User: A phenylalanine near the target's C-terminal tail sits at the heart of this site, facing a nanobody's CDR3 loop. The target is the molybdopterin synthase sulfur carrier subunit from Alphaproteobacteria.

Target sequence: MRIRYFARIREQVGIAQEDVALPQNLSTIGDFVDWLEARGDNFARALADRNAVRVAVDQLHREHDEALDPKALEIALFPPMTGG

Starting nanobody: QVQLVESGGGPVEAGGSLRLSCAASGRTDSIEYMAWFRQAPGKEREFLSVLRWRDGTTSIADSVKGRFTMSRDPAKITVYLQMNGLKPEDTAVYYCAALDYLLELFLRHPEMYEDWGQGTQVTVSS

Computed backbone of the complex, before any changes:
Amino acid sequence: MRIRYFARIREQVGIAQEDVALPQNLSTIGDFVDWLEARGDNFARALADRNAVRVAVDQLHREHDEALDPKALEIALFPPMTGG
Amino acid sequence: QVQLVESGGGPVEAGGSLRLSCAASGRTDSIEYMAWFRQAPGKEREFLSVLRWRDGTTSIADSVKGRFTMSRDPAKITVYLQMNGLKPEDTAVYYCAALDYLLELFLRHPEMYEDWGQGTQVTVSS
């Protein structure tokens, strides 16, 4: 699984991307964000406000209450865009 | 890593035309989008245009639509910005940027682009 971080989230996490092994029990996008937030202080600060964190799975924008596809190859985290 | 080099800027009289070029080198096989932005003194970077590399389709900001046109030369891995009817308010540093992520939500937002050229100055005299 690849995770990509963009903009403010990249700056706060401190890396642009990483490869990880996900826990088998992540059911939703929100569960994934919870797991990611718990990894350390930088992640906790970057992900503290869930309204300020957007997620794309395999380059498709997803809501936090949607199921996490167990076959997903890539998850991207980015802030809300103004003026879209 | 993608290296981007802009050229073609300079002084021009109002009503004149310029063509900017941006040549890409390095890991160019990862490019999904190339874009033009500009930054006037004391202002934030402004989106001008973006080109999807896979098929050459372009999008132009409303503020310059009808005056600016983006194009590419895929053999040279180069994009162009044709600027016509230039005005003093077009005075800025013009930047080329590249993005290796296929998500249209990013395209107008300079903070989402990871590779940038050094910029080329355009100065339009009245």
């Amino acid at each position: 699984m690849r995770i990509r971080y963009f903009a403010r989230i990249r700056e706060q996490v401190g890396i642009a991307q990483e490869d990880v092994a996900l826990p088998q029990n992540l059911s939703t996008i929100g569960d994934f964000v919870d797991w990611l937030e718990a990894r350390g202080d930088n992640f906790a600060r970057a992900l503290a406000d869930r309204n300020a964190v957007r997620v794309a799975v395999d380059q498709l924008h997803r809501e936090h209450d949607e199921a996490l596809d167990p076959k997903a190859l890539e998850i991207a985290l980015f802030p809300p865009m103004t003026g879209g | 890593q993608v290296q981007l080099v802009e050229s073609g800027g300079g002084p021009v009289e109002a009503g004149g035309s310029l063509r900017l070029s941006c040549a890409a080198s390095g890991r160019t096989d990862s490019i999904e989008y190339m874009a033009w932005f500009r930054q006037a003194p004391g202002k934030e970077r402004e989106f001008l245009s973006v080109l999807r590399w896979r098929d050459g389709t372009t999008s132009i900001a409303d503020s310059v639509k009808g005056r600016f046109t983006m194009s590419r030369d895929p053999a040279k891995i180069t994009v162009y910005l044709q600027m016509n009817g230039l005005k003093p308010e077009d005075t800025a540093v013009y930047y080329c940027a590249a993005l290796d992520y296929l998500l249209e939500l990013f395209l107008r937002h300079p903070e989402m682009y990871e590779d940038w050229g050094q910029g080329t100055q355009v100065t339009v005299s009245s």

How do the two fit together?

Expert: All structures and binding effects here come from computation, with none measured. Numbering runs sequentially along each chain, without an antibody scheme. That phenylalanine is the target's Phe78, which forms a nonpolar patch with Phe6, Ala7, Pro79 and Met81. CDR3, home to every binder residue we discuss from 100 to 114, covers it, while the binder's Asp100 and Glu114 form salt bridges with target arginines. Each mutant is compared with the incumbent, the best design so far.

User: What does Met112→Glu do?

Expert: It is predicted to be strongly deleterious. The methionine rests against the target's Phe6, Ala7, Pro79 and Met81, whereas the mutant has no reliable placement. Burying a carboxylate there probably costs hydration without supplying a charged partner.

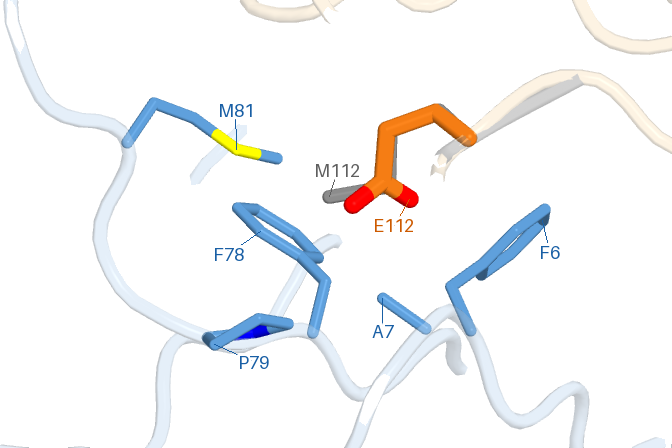
Met112→Glu laid onto the earlier design's pose near Phe6, Pro79 and Met81, with the old side chain gray, the new one orange and target residues blue. The close-ups each come from a single predicted structure, whose polar contacts are dashed; only those that persist from model to model count as bonds in the text.

User: And Phe106→Glu?

Expert: That comes out far behind in the prediction. The binder's ring nestles among the target's Phe6, Phe78 and Met81, and with glutamate the binding mode becomes uncertain. A charged group seems a poor substitute among aromatic and sulfur-containing neighbors.

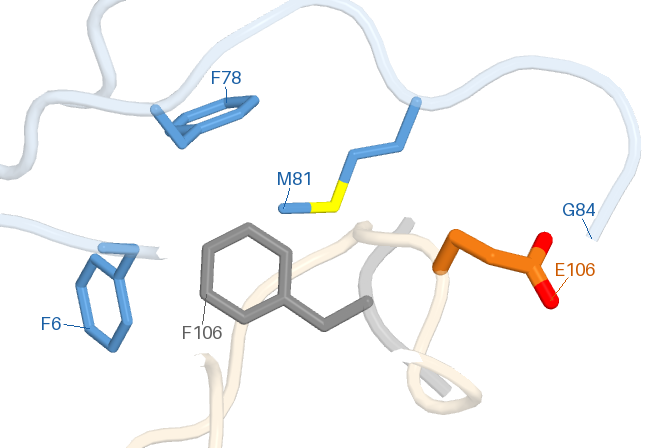
Phe106→Glu beside target Phe6, Phe78 and Met81.

User: How about Tyr101→Val + Phe106→Tyr?

Expert: The pair is predicted to be highly deleterious. Tyr101 normally lies against the target's Arg4, Phe6, Gln59 and Ala76, a span valine is probably too short to cover, while position 106 gains a hydroxyl in nonpolar surroundings. No dependable pose emerges, and either mutation could be responsible.

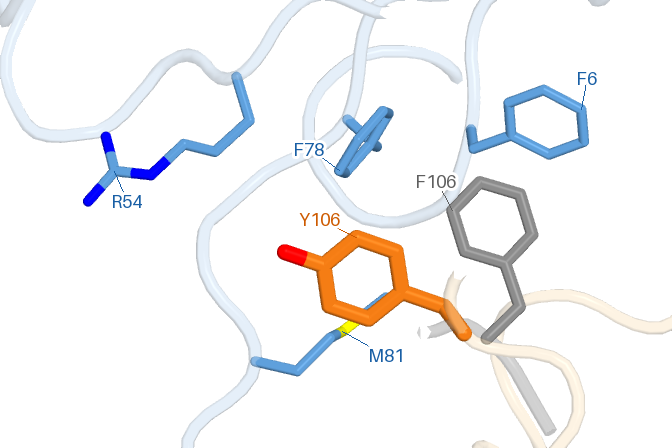
Phe106→Tyr with target Phe6, Arg54, Phe78 and Met81.

User: What about Tyr101→Asn + Phe106→Tyr?

Expert: This also falls far behind in the prediction, again without a trustworthy pose. Asparagine is polar but lacks tyrosine's broad packing face. Since both mutants share Phe106→Tyr, they cannot separate its effect from the loss of the ring at 101.

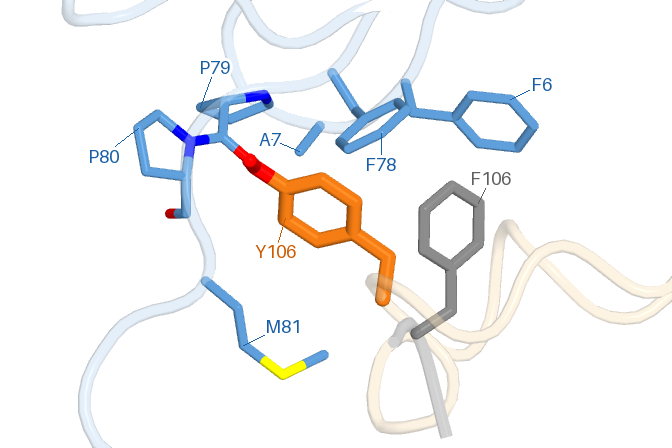
Phe106→Tyr near target Phe6, Phe78, Pro79 and Met81.

User: And Tyr101→Glu alone?

Expert: It is predicted to be severely deleterious, so position 101 matters in its own right. Glutamate might seem suited to the target's Arg4, but the complex cannot be placed with confidence. Losing the ring's packing and bringing an acid near the target's Glu74 may both hurt.

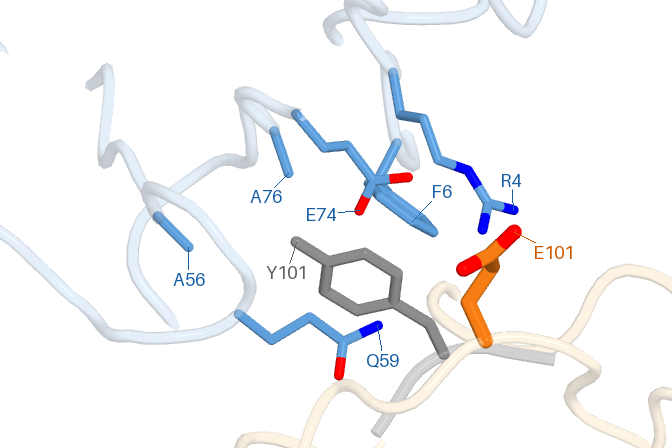
Tyr101→Glu laid onto the earlier design's pose, near target Arg4, Phe6, Gln59 and Glu74.

User: What happens with Tyr101→Phe + Leu105→Phe?

Expert: The mutant comes out behind in the prediction. Position 101 keeps its ring but loses its hydroxyl, and a bulkier group replaces the leucine touching the target's His61 and Phe78. With the pose in doubt, the contacts cannot say which change matters.

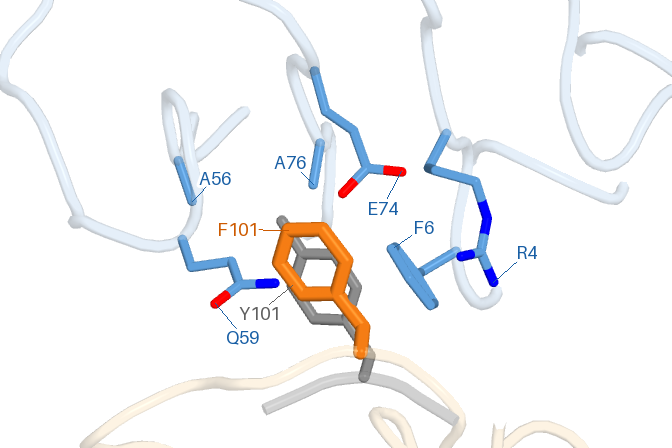
Tyr101→Phe with target Arg4, Phe6, Gln59 and Ala76.

User: What about Leu103→Phe?

Expert: It is predicted to be beneficial and becomes the incumbent. Leucine reaches only the target's Phe78, while phenylalanine also meets Ala56, Gln59 and His61. The larger ring apparently fills available space, outweighing the loss of packing between binder Tyr101 and target Arg4, and between binder Met112 and target Phe6.

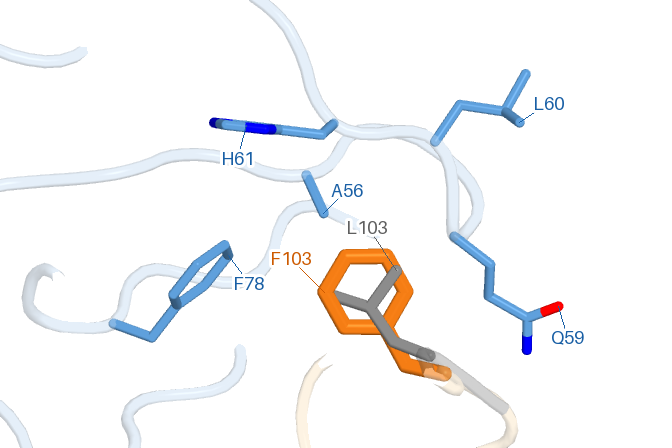
Leu103→Phe among target Ala56, Gln59, Leu60, His61 and Phe78.

User: How does Glu104→Ala + Met112→Phe fare?

Expert: The combination is predicted to be neutral, so the incumbent stays. Neither residue at 104 touches the target consistently. Phe112 keeps methionine's contacts and recovers the target's Phe6, while binder Tyr101 meets target Glu74 and binder Glu111 hydrogen-bonds to target Thr82. These additions bring no net gain.

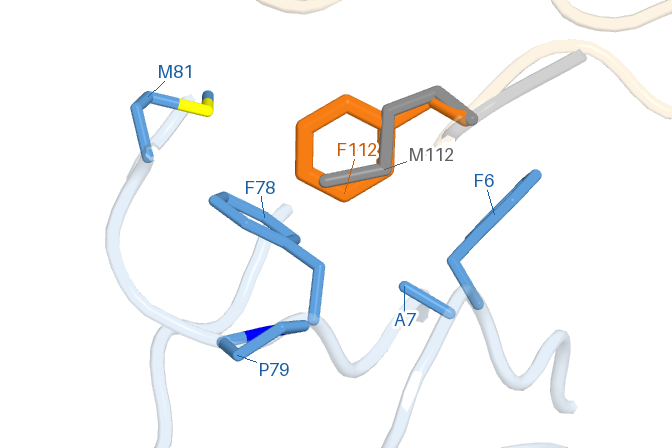
Met112→Phe with target Phe6, Ala7, Pro79 and Met81.

User: And Phe106→Ile?

Expert: The prediction puts it far behind, with no settled pose. Isoleucine is hydrophobic too, so greasiness alone is not enough. The space between the target's Phe6, Phe78 and Met81 probably suits a flat ring better than a shorter, branched side chain.

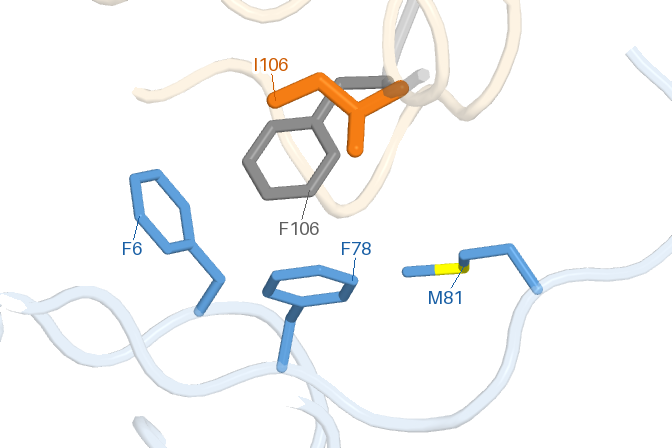
Phe106→Ile next to target Phe6, Phe78 and Met81.

User: What does Glu32→Ala do in the binder's CDR1?

Expert: It is predicted to be deleterious. Neither glutamate nor alanine has a lasting contact with the target, so the interface offers no explanation. An indirect effect on loop shape is possible.

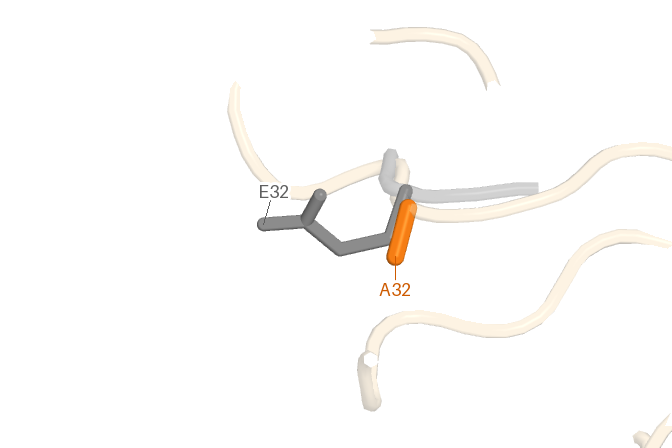
Glu32→Ala, with no target residue close enough to draw.

User: What about Met112→Phe by itself?

Expert: This comes out ahead in the prediction and is carried forward alongside Phe103. The ring adds the target's Phe6 to the existing contacts with Ala7, Pro79 and Met81, and binder Glu111 gains hydrogen bonds to the side chain and backbone of target Thr82. A rigid, nonpolar ring seems to fill this spot better. By inference, Glu104→Ala offsets that benefit in the double mutant.

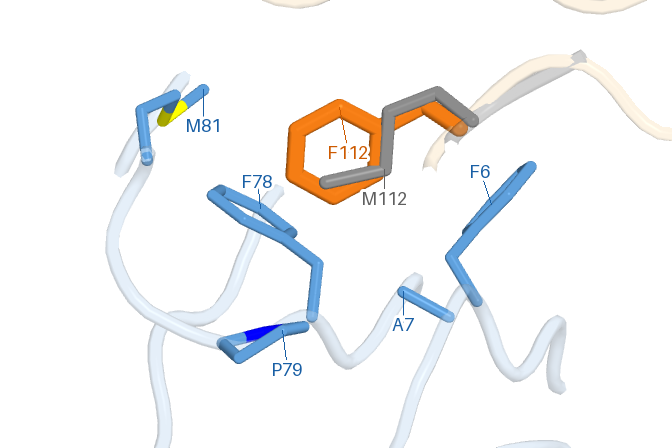
Met112→Phe beside target Phe6, Ala7, Phe78, Pro79 and Met81.

User: And Phe112→Tyr?

Expert: Adding the hydroxyl is predicted to be deleterious. Tyrosine hydrogen-bonds to the target backbone at Pro79 and Met81 and touches Phe78, but it leaves Phe6, and binder Phe106 loses target Met81. The new bonds seem not to repay the disturbed packing.

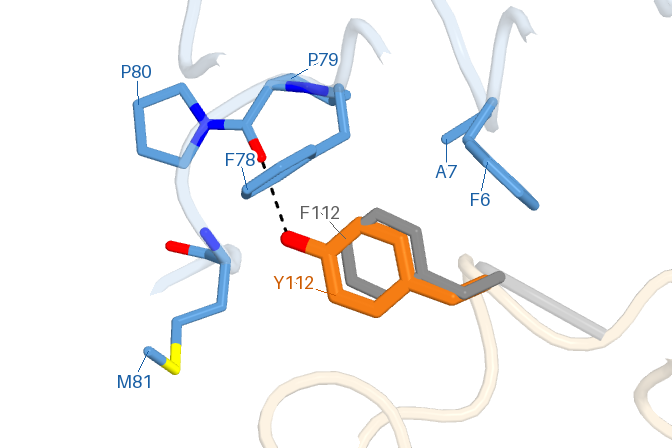
Phe112→Tyr with target Phe6, Phe78, Pro79 and Met81.

User: How about Phe106→Val + Glu111→Arg?

Expert: Together they come out far behind in the prediction, and the pose is unreliable. Valine removes the ring at 106, while arginine replaces the glutamate that touches the target's Ala7 and hydrogen-bonds to Thr82. The isoleucine result suggests valine could suffice to explain this, leaving arginine's share unknown.

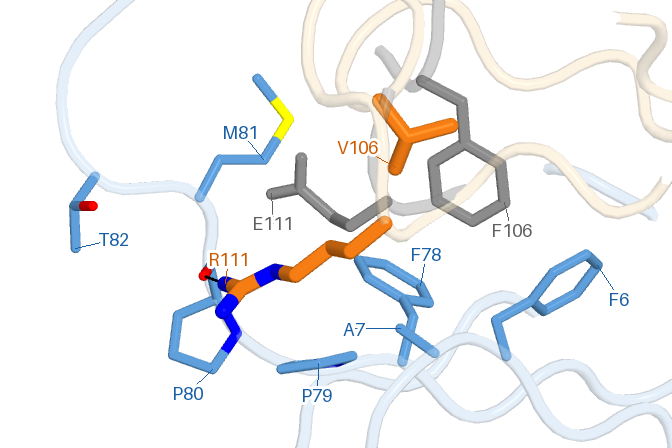
Phe106→Val + Glu111→Arg near target Phe6, Ala7, Phe78, Met81 and Thr82.

User: What does Leu105→Ala do?

Expert: The prediction has it behind. In the incumbent, Leu105 lies against the target's His61 and Met81, but alanine only grazes Met81. The binder's His109 and Glu111 also lose hydrogen bonds to the backbone of target Thr82, suggesting that leucine helps hold the target's tail in place.

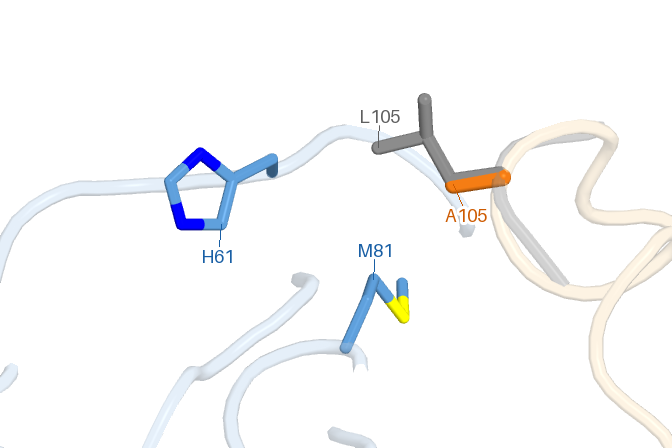
Leu105→Ala with target His61 and Met81.

User: And Phe103→Asn?

Expert: A strongly deleterious effect is predicted. Phenylalanine now spans the target's Ala56, Gln59, Leu60, His61 and Phe78, whereas asparagine merely brushes Phe78. Binder Phe106 also loses target Met81, and the same backbone bonds to Thr82 disappear. A small polar residue probably leaves this hollow empty and loosens the loop.

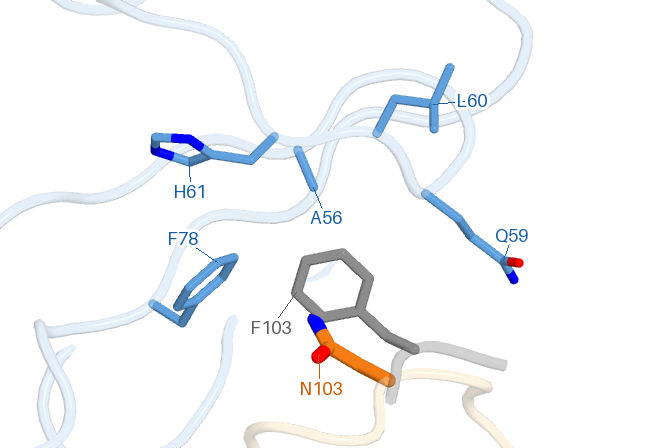
Phe103→Asn among target Ala56, Gln59, Leu60, His61 and Phe78.

User: What about Leu105→Glu?

Expert: It comes out behind in the prediction. Glutamate trades leucine's packing for a hydrogen bond to the target's His61. Binder Leu102 gains packing and a backbone hydrogen bond with target Gln59, but binder Glu111 lets go of Thr82. As with alanine, giving up nonpolar bulk here seems to unsettle the tail.

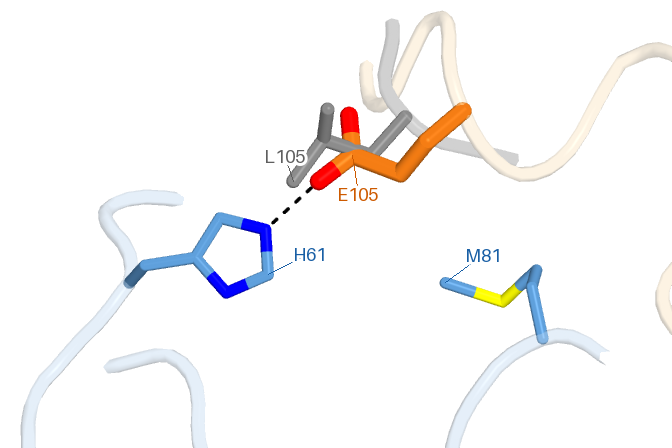
Leu105→Glu beside target His61 and Met81.

User: How does Tyr33→Leu + Leu107→Glu fare?

Expert: The pair is predicted to be beneficial, and both mutations join the incumbent. Binder positions 33, in CDR1, and 107, in CDR3, make no persistent target contact before or after. The contacts therefore leave the gain unexplained, and neither mutation can be credited separately.

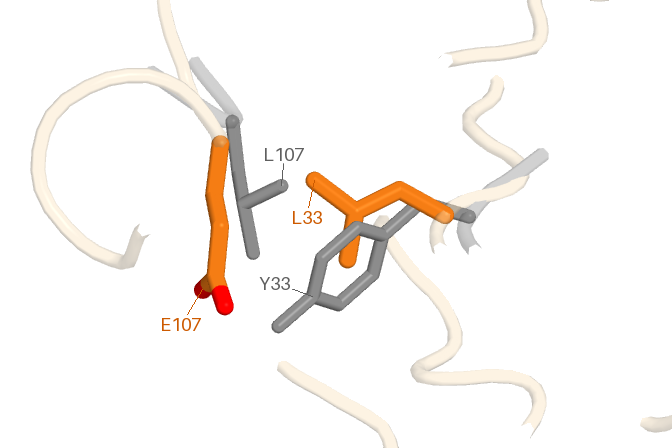
Tyr33→Leu + Leu107→Glu, with no target residue near enough to draw.

User: And Leu102→Phe + Glu114→Arg?

Expert: That mutant is predicted to be deleterious. Either residue at 102 only skims the target's Gln59. Glu114 forms salt bridges with the target's Arg4 and Arg10. Arginine loses these and puts positive charge near Arg4, though it still touches Phe6 and hydrogen-bonds to the backbone of Tyr5. The charge reversal is the likelier cause, but it is not tested alone.

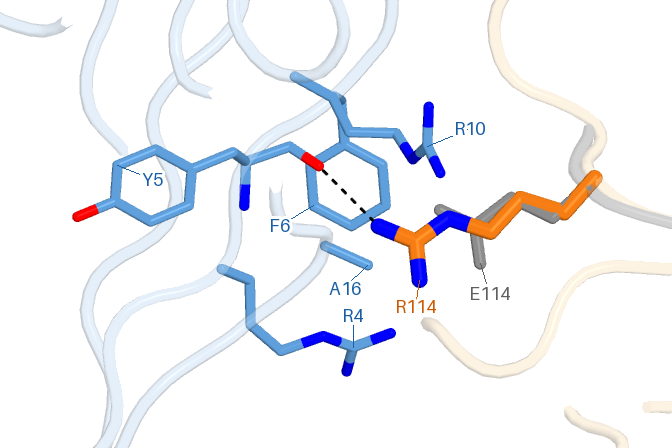
Glu114→Arg with target Arg4, Tyr5, Phe6 and Arg10.

User: What about Leu102→Lys + Phe112→Trp?

Expert: It lands far behind in the prediction. Lysine, like leucine, scarcely meets the target's Gln59. Tryptophan keeps the target's Phe6, Ala7 and Pro79 but exchanges Met81 for Phe78. The larger ring may fit poorly, although the added charge at 102 could also contribute.

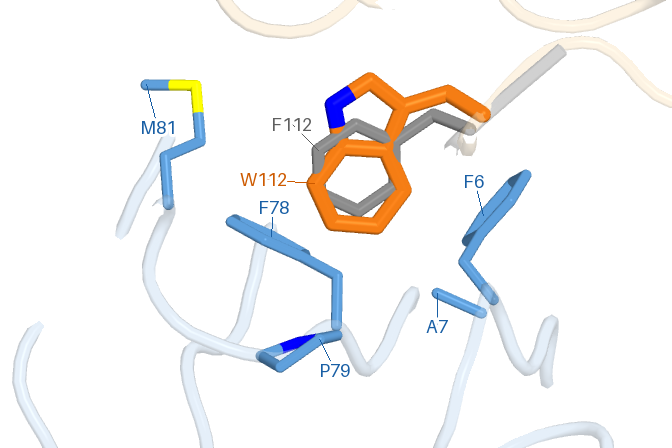
Phe112→Trp near target Phe6, Ala7, Phe78, Pro79 and Met81.

User: Which design comes out best overall?

Expert: The one carrying Tyr33→Leu + Leu103→Phe + Leu107→Glu + Met112→Phe. It is far ahead of the starting nanobody in the prediction, with a confidently modelled interface.

Final sequence: QVQLVESGGGPVEAGGSLRLSCAASGRTDSIELMAWFRQAPGKEREFLSVLRWRDGTTSIADSVKGRFTMSRDPAKITVYLQMNGLKPEDTAVYYCAALDYLFELFERHPEFYEDWGQGTQVTVSS

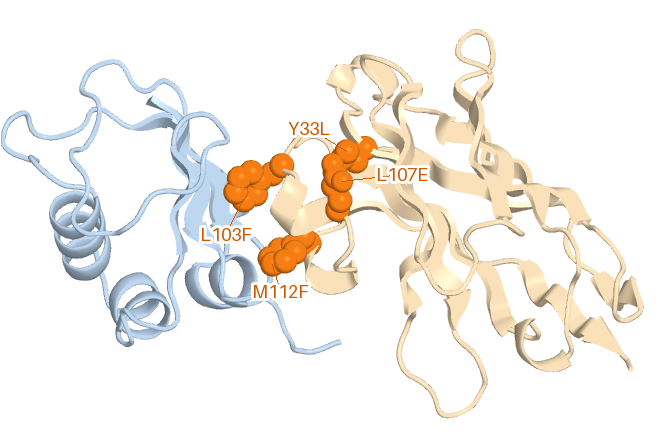
The final complex, with the target pale blue, the binder pale orange and side chains that differ from the start as orange spheres.

User: So what does this target want from a binder?

Expert: The predictions favor a CDR3 that covers the nonpolar patch with well-fitted rings. Phenylalanine is preferred at binder position 106, between the target's Phe6, Phe78 and Met81; at 103, reaching from Phe78 toward Ala56 and His61; and at 112, against Phe6, Ala7, Pro79 and Met81. Tyr101 is worth keeping over the target's Arg4 and Phe6, as is Leu105 against His61 and Met81.

Around that core, the favored design uses acids: Asp100 and Glu114 for the target's arginines, and Glu111 for Thr82, though none is tested alone. Away from the interface, it retains the binder's Glu32 and Glu104 and adopts Leu33 and Glu107 together.

The predictions argue against putting acids at 101, 105, 106 or 112, shrinking 103, 105 or 106, enlarging the ring at 112 and, more tentatively, placing positive charge at 114. On this surface, a new hydrogen bond does not appear to compensate for lost nonpolar packing.